# Editing a minibinder against a LytTR-type domain

We started with a helical minibinder of 80 residues, sitting with its second and fourth helices against an HTH LytTR-type domain-containing protein from Lactobacillales. Nothing was measured experimentally: all structures and binding effects were computational predictions.

Target sequence: MKINYLWDTNYAKNEIRVQLHPSNQNLKINITSKQQLEVIDPKNQRHLNLDHQQILLIEAMDNLSKIYTIDNRIYYVRGRLKDLEYLAGEKIFRINNSLILNLNEVQSFKSGKYARLEVQTNDDQIFVVSRHYAKQIREIL

Starting binder: SGALFRALLRRKFRDVEEFEDLLLEAYEAEPLTPRQARRVLRKARRNFEEMGDEEALRDFEEFAQIFKREMREEERERNQ

Computed backbone of the complex, before any changes:
Amino acid sequence: MKINYLWDTNYAKNEIRVQLHPSNQNLKINITSKQQLEVIDPKNQRHLNLDHQQILLIEAMDNLSKIYTIDNRIYYVRGRLKDLEYLAGEKIFRINNSLILNLNEVQSFKSGKYARLEVQTNDDQIFVVSRHYAKQIREIL
Amino acid sequence: SGALFRALLRRKFRDVEEFEDLLLEAYEAEPLTPRQARRVLRKARRNFEEMGDEEALRDFEEFAQIFKREMREEERERNQ
Repeated sequence: MKINYLWDTNYAKNEIRVQLHPSNQNLKINITSKQQLEVIDPKNQRHLNLDHQQILLIEAMDNLSKIYTIDNRIYYVRGRLKDLEYLAGEKIFRINNSLILNLNEVQSFKSGKYARLEVQTNDDQIFVVSRHYAKQIREIL
Repeated sequence: SGALFRALLRRKFRDVEEFEDLLLEAYEAEPLTPRQARRVLRKARRNFEEMGDEEALRDFEEFAQIFKREMREEERERNQ
């Protein structure tokens, strides 16, 4: 079975659309959202499940991705940022080559030079959204 | 110094996003003269032309226009 995702700001923020071929009208669909990500606590090397909503940002490392939480904890997850882009469905979105950012934590933004976007998170940090992501992210904010 | 400028002239770029990131990092650390900027942009254009990827070349040209516009605006503000 093939599943395609379409991100379109013409939908209401609380709306999803499932589009099926008529031959599938009797197919039972269970929509299940992964709400947690398996991570590694560097303090004790234990594996645990982290709620997606706790993620502030994810930083690219060599073979791992480093997760900073809203409550200032650090975790690691195996994989590169591209393997985590599915989090975009929860507004945890890639903003440049180095970072994925939880856009629900953005308090303000402004246009930057060179078609970039500057965002400020609720903890007053400043991040730069590259030109390649800025247009789409501006529509989400 | 001119080290960042010369590094930009010597290397090849994997894609436009990489070039853009490196150019802006270098420019914000040490602004290029208009002549230096023209040289870097000409070299990068050749890089993307040689790749034969028309979409990448269009993306490069869009960025180049934005970059040149911002530079002209900075020059105008200095001359006020």

The binder's Glu20, Asp59 and Glu62 formed salt bridges with the target's Arg131, while its Leu24, Tyr27, Ile66, Phe67 and Glu70 gathered around the target's Tyr114. Its Glu17 and Asp21 met the target's Asn97. Each mutant was compared with the parent sequence, meaning the best design up to that point.

## Y27R+F63Y

The binder's Tyr27 rested against target Tyr114, and its Phe63 against target Arg131. With arginine and tyrosine in their places, predicted binding was far weaker. The pose shifted: Arg27 hydrogen-bonded to target Tyr114, Tyr63 only grazed target Arg131, and salt bridges to target Lys113 and Arg116 disappeared. Either edit could have unsettled the packing.

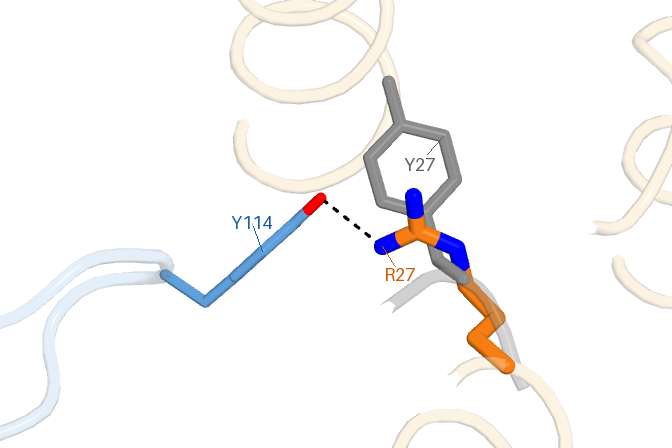
Y27R beside target Tyr114, with the old side chain in gray, the new one in orange and the target in blue. Throughout, dashed lines are the polar contacts of just the one model drawn; some don't hold up in repeat predictions, and the text doesn't count them.

## E20Q

Binder Glu20, on helix 2, lay along target Arg131 and paired with its charge. Changing it to glutamine made the modelled interface deteriorate sharply, and the binder could not be placed reliably. Glutamine has nearly the same shape but is neutral, so the negative charge probably mattered.

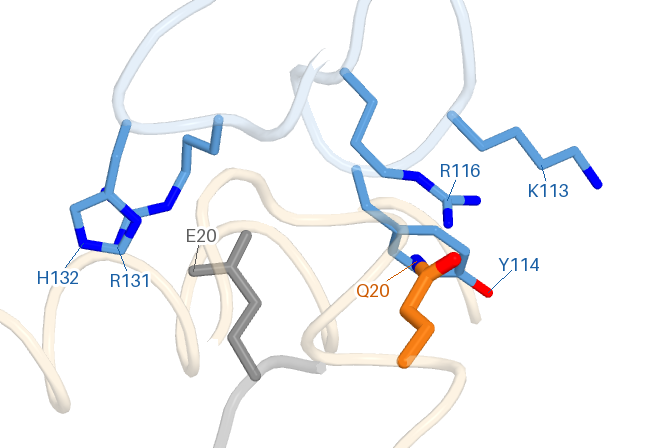
E20Q laid onto the parent's pose, with target Lys113, Tyr114, Arg116, Arg131 and His132.

## Q36E

Next came Gln36 on the binder's third helix, which had no lasting contact with the target. Glutamate left predicted binding about the same and was not kept. It made no steady contact either, although binder Glu17 gained a contact with target Tyr133 and binder Asp21 lost its hydrogen bond to target Asn97.

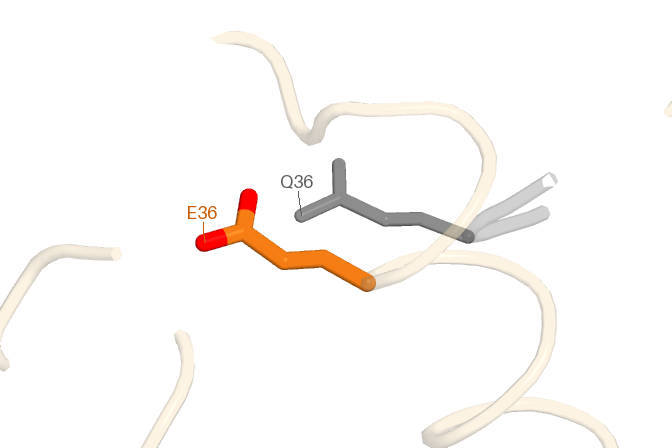
Q36E, with no target residue close enough to draw.

## F67V

Binder Phe67, on helix 4, leaned on target Tyr114. When it shrank to valine, the modelled interface scarcely changed in quality, and the parent sequence stayed. Valine still reached Tyr114, though binder Tyr27 no longer did. A smaller hydrophobic side chain apparently sufficed.

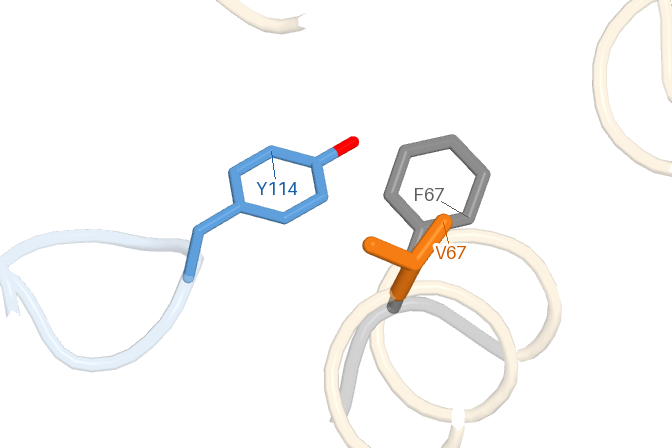
F67V beside target Tyr114.

## D15S+D21E

The binder's Asp15 sat in a loop without a steady target partner, while its Asp21 hydrogen-bonded to target Asn97. Predicted binding was stronger for this mutant, which became the parent sequence. Ser15 remained unengaged, but Glu21 nestled against target Asn96 and Asn97 and hydrogen-bonded to the latter's backbone. Glutamate's extra reach was a plausible reason, although neither edit was tried alone.

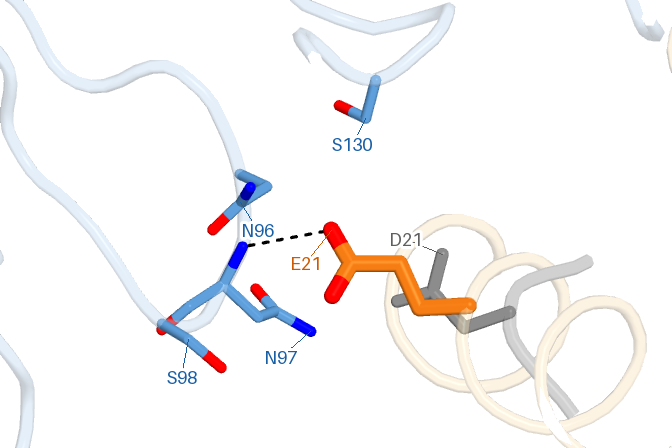
D21E with target Asn96, Asn97, Ser98 and Ser130.

## E17W+L24I+F67Y

Binder Glu17 touched target Asn97 and His132, binder Leu24 touched target Tyr114 and Arg116, and binder Phe67 also met Tyr114. The modelled interface deteriorated greatly when they were replaced together.

Trp17 spread onto target Asn96 and Tyr133 and hydrogen-bonded to target Ser130, while Ile24 and Tyr67 kept the old partners. Among the losses elsewhere, however, was binder Glu62's salt bridge to target Arg131. The bulky tryptophan may have been accommodated at a cost, but the other edits could also have contributed.

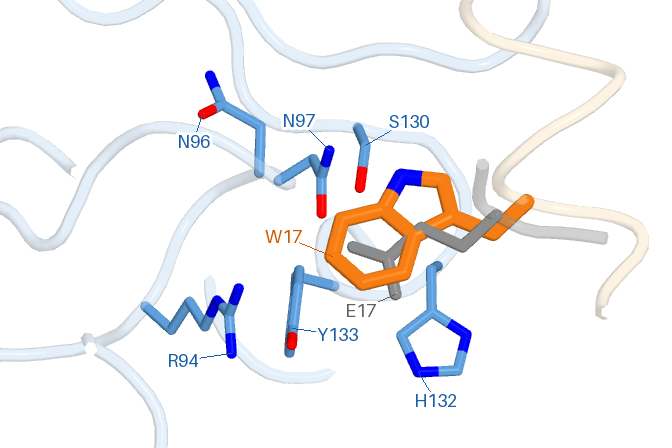
E17W among target Arg94, Asn96, Asn97, Ser130, His132 and Tyr133.

## E25A+P31L+E55A

None of these binder residues touched the target steadily: Glu25 on helix 2, Pro31 in a loop and Glu55 on helix 4. The modelled interface improved, and all three edits were carried forward.

The new side chains made no lasting contacts either. Around target Tyr114, binder Glu28 gained a contact, while binder Tyr27 lost its contact and binder Glu70 its backbone hydrogen bond. Those changes did not clearly explain the gain; alanine's preference for helices may have helped.

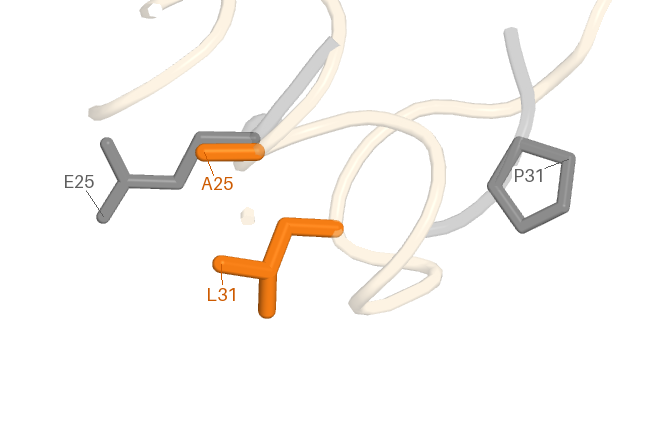
E25A and P31L, with no target residue near enough to show.

## L24F+F63P+F67P

The binder's Leu24 lay against target Tyr114 and Arg116, its Phe63 brushed target Arg131, and its Phe67 met Tyr114. Predicted binding came out far weaker. The binder adopted a different pose, with Phe24 on target Gln45 and neither proline in steady contact. Proline interrupts helical hydrogen bonding, so damage to helix 4 was a likely contributor.

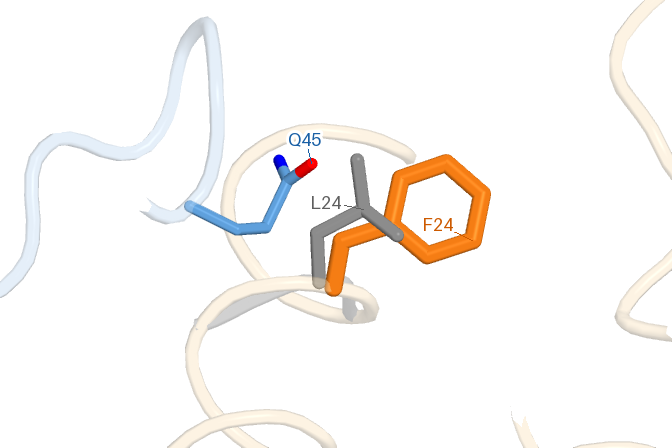
L24F near target Gln45, with the old binder laid onto the new pose.

## L24M+D59L+E70L

This mutant changed binder Leu24, beside target Tyr114 and Arg116; binder Asp59, paired with target Arg131; and binder Glu70, against target Lys113 and Tyr114. A large deterioration of the modelled interface followed, and no dependable pose emerged. Removing acids beside positively charged target residues may have been costly, though the individual effects could not be separated.

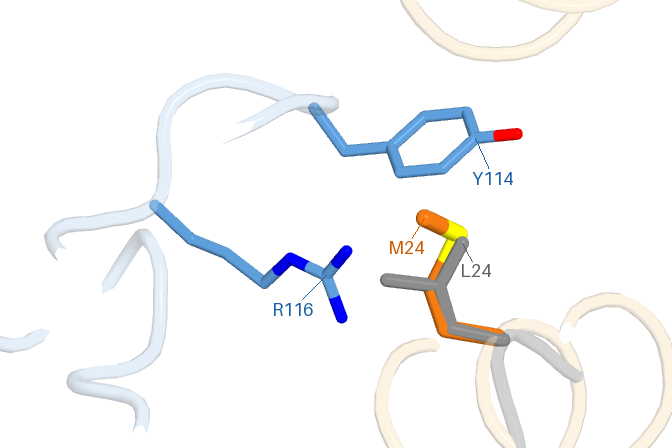
L24M laid onto the parent's pose, with target Tyr114 and Arg116.

## E17N

By now, binder Glu17 hydrogen-bonded to the backbone of target Asn97 and touched target His132. Asparagine made predicted binding stronger and entered the parent sequence.

Asn17 kept the His132 contact and hydrogen-bonded to target Asn97 and Ser130. Binder Glu21 gained hydrogen bonds to those same residues. The shorter amide, able both to donate and to accept hydrogen bonds, seemed to let a shared polar network form.

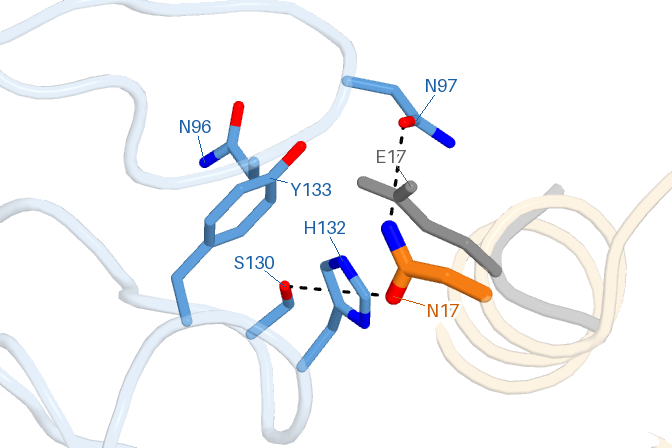
E17N with target Asn96, Asn97, Ser130, His132 and Tyr133.

## E20Q+E21V

The binder's Glu20 held target Arg131, and its Glu21 engaged target Asn96, Asn97 and Ser130. Replacing both left predicted binding much weaker. The pose shifted, bringing Gln20 to target Val128 and Val21 to target Ile126. Binder Asn17 moved to that stretch too, and binder Asp59 lost its salt bridge. The original placement probably depended on these polar anchors, although E20Q alone had already been very damaging.

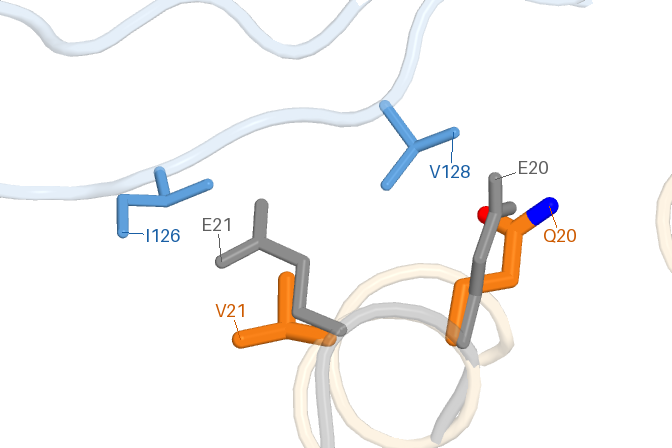
E21V and E20Q near target Ile126 and Val128, with the old binder laid onto the new pose.

## A3R

Ala3, on the binder's first helix, had no regular partner on the target. With arginine there, predicted binding was essentially unchanged, and the edit was not retained. Arg3 found no partner either, presumably because it lay outside the interface.

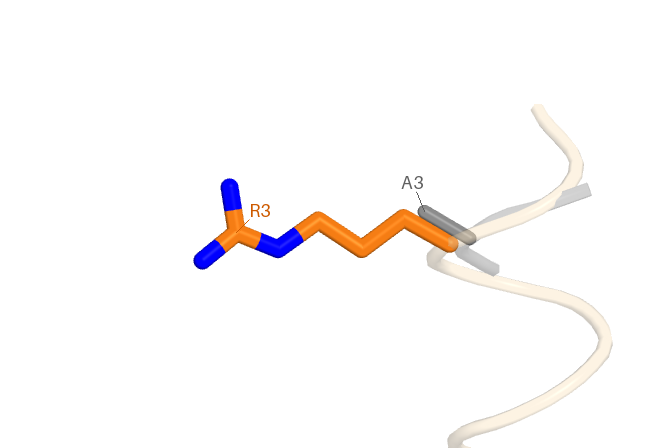
A3R, with no target residue within drawing distance.

## E20D+D59G

Binder Glu20 and Asp59 both formed salt bridges with target Arg131. In this mutant the modelled interface deteriorated severely. Asp20 kept its salt bridge but no longer lay along the arginine, and Gly59 hardly reached it. Shorter reach, a lost charge and glycine's tendency to loosen helices could all have contributed.

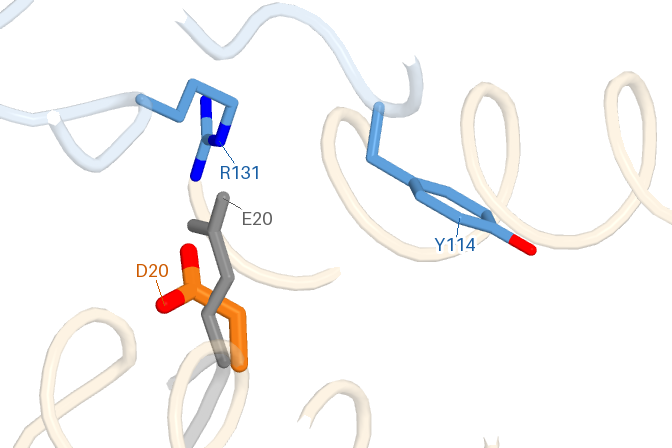
E20D with target Tyr114 and Arg131.

## E70L

Binder Glu70, on helix 4, rested against target Tyr114. Leucine gave weaker predicted binding and was dropped. It still touched Tyr114, so the contacts did not explain the result. Perhaps an acid better suited the neighbourhood of the target's positively charged Lys113.

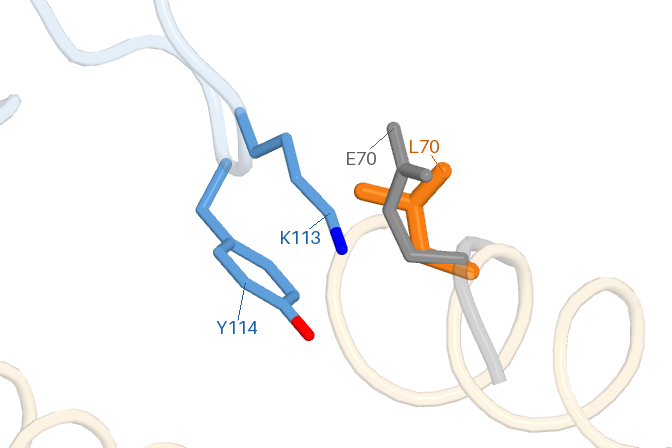
E70L beside target Lys113 and Tyr114.

## R39E+M51E

Arg39 and Met51, on the binder's third helix, made no sustained contact with the target. Turning both into glutamate left predicted binding roughly level, and the parent sequence stood. Neither acid engaged the target, suggesting that extra negative charge offered little away from the interface.

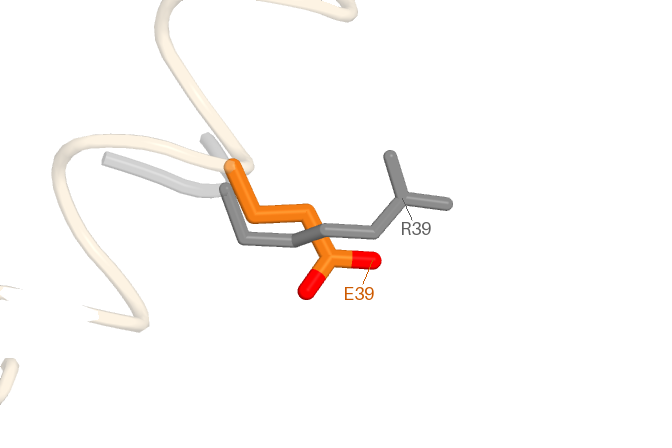
R39E, with no target residue close enough to appear.

## N17H+E20D

The binder's Asn17 hydrogen-bonded to target Asn97 and Ser130 and touched target His132, while its Glu20 held target Arg131. Far weaker predicted binding followed these edits. His17 lost the bond to Ser130, and Asp20 again kept the salt bridge without the packing. Binder Phe63 regained contact with Arg131, evidently without compensating. Both mutants carrying Asp20 fared poorly, hinting that length mattered, but that edit was never isolated.

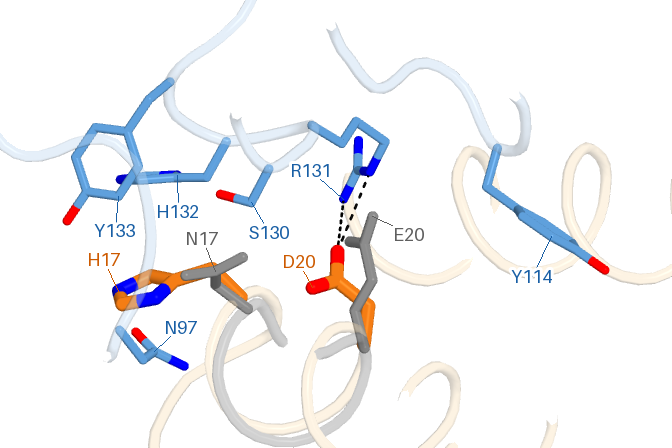
N17H and E20D with target Asn97, Tyr114, Ser130, Arg131, His132 and Tyr133.

## E20R+E62I+F67I

Binder Glu20 and Glu62 paired with target Arg131, and binder Phe67 sat against target Tyr114. The modelled interface deteriorated drastically, leaving no trustworthy placement. Reversing one charge and removing another probably made the site inhospitable to Arg131. Ile67 seemed less suspect, since valine had been tolerated there.

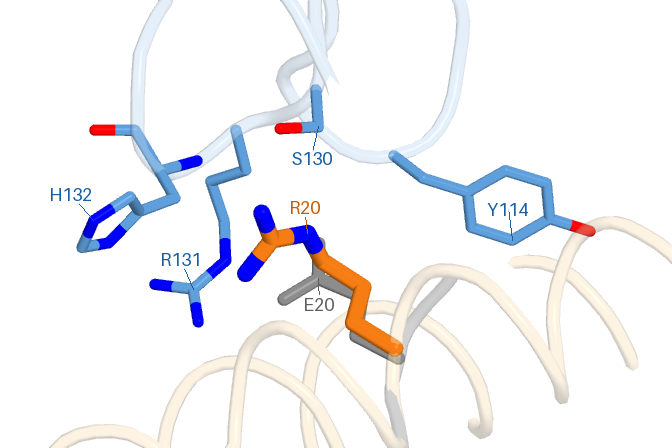
E20R laid onto the parent's pose, with target Tyr114, Ser130, Arg131 and His132.

## D15S+E17N+D21E+E25A+P31L+E55A

The best design overall was the one reached with E17N, and it carried these six edits. Its predicted binding was far stronger than the starting design's, and its interface was modelled with confidence.

Final binder: SGALFRALLRRKFRSVNEFEELLLAAYEAELLTPRQARRVLRKARRNFEEMGDEAALRDFEEFAQIFKREMREEERERNQ

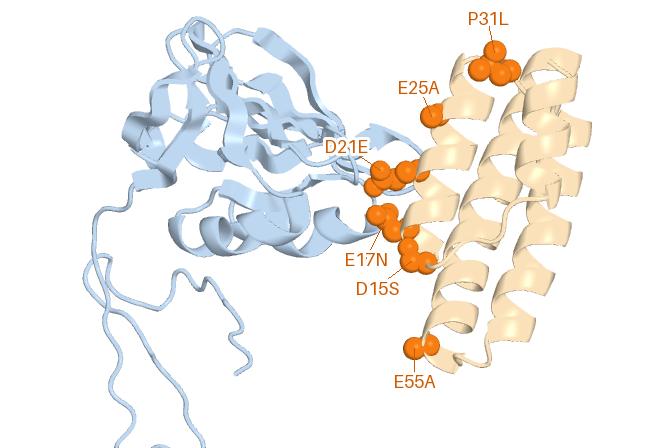
The whole final complex, with the target in pale blue, the binder in pale orange and side chains that differ from the start as orange spheres.

So what did this target want? The predictions favored acids around its Arg131, supplied by binder Glu20, Asp59 and Glu62. The clearest case was position 20, where glutamate offered both charge and packing. At target Asn97 and Ser130, they favored well-fitted hydrogen-bonding groups: a compact asparagine at binder position 17 and, less certainly, glutamate at 21.

Around target Tyr114, the favored design kept hydrophobic side chains at binder positions 24, 66 and 67, with valine tolerated at 67. Binder glutamates bordered that patch: Glu28 paired with target Arg116, Glu74 paired with target Lys113, and Glu70 was preferred over leucine.

The predictions argued against neutralizing binder Glu20 or making position 70 hydrophobic. From combined edits only, they also discouraged removing the other acids around target Arg131, placing rings at binder position 17, and putting proline or glycine into the contact face of helix 4.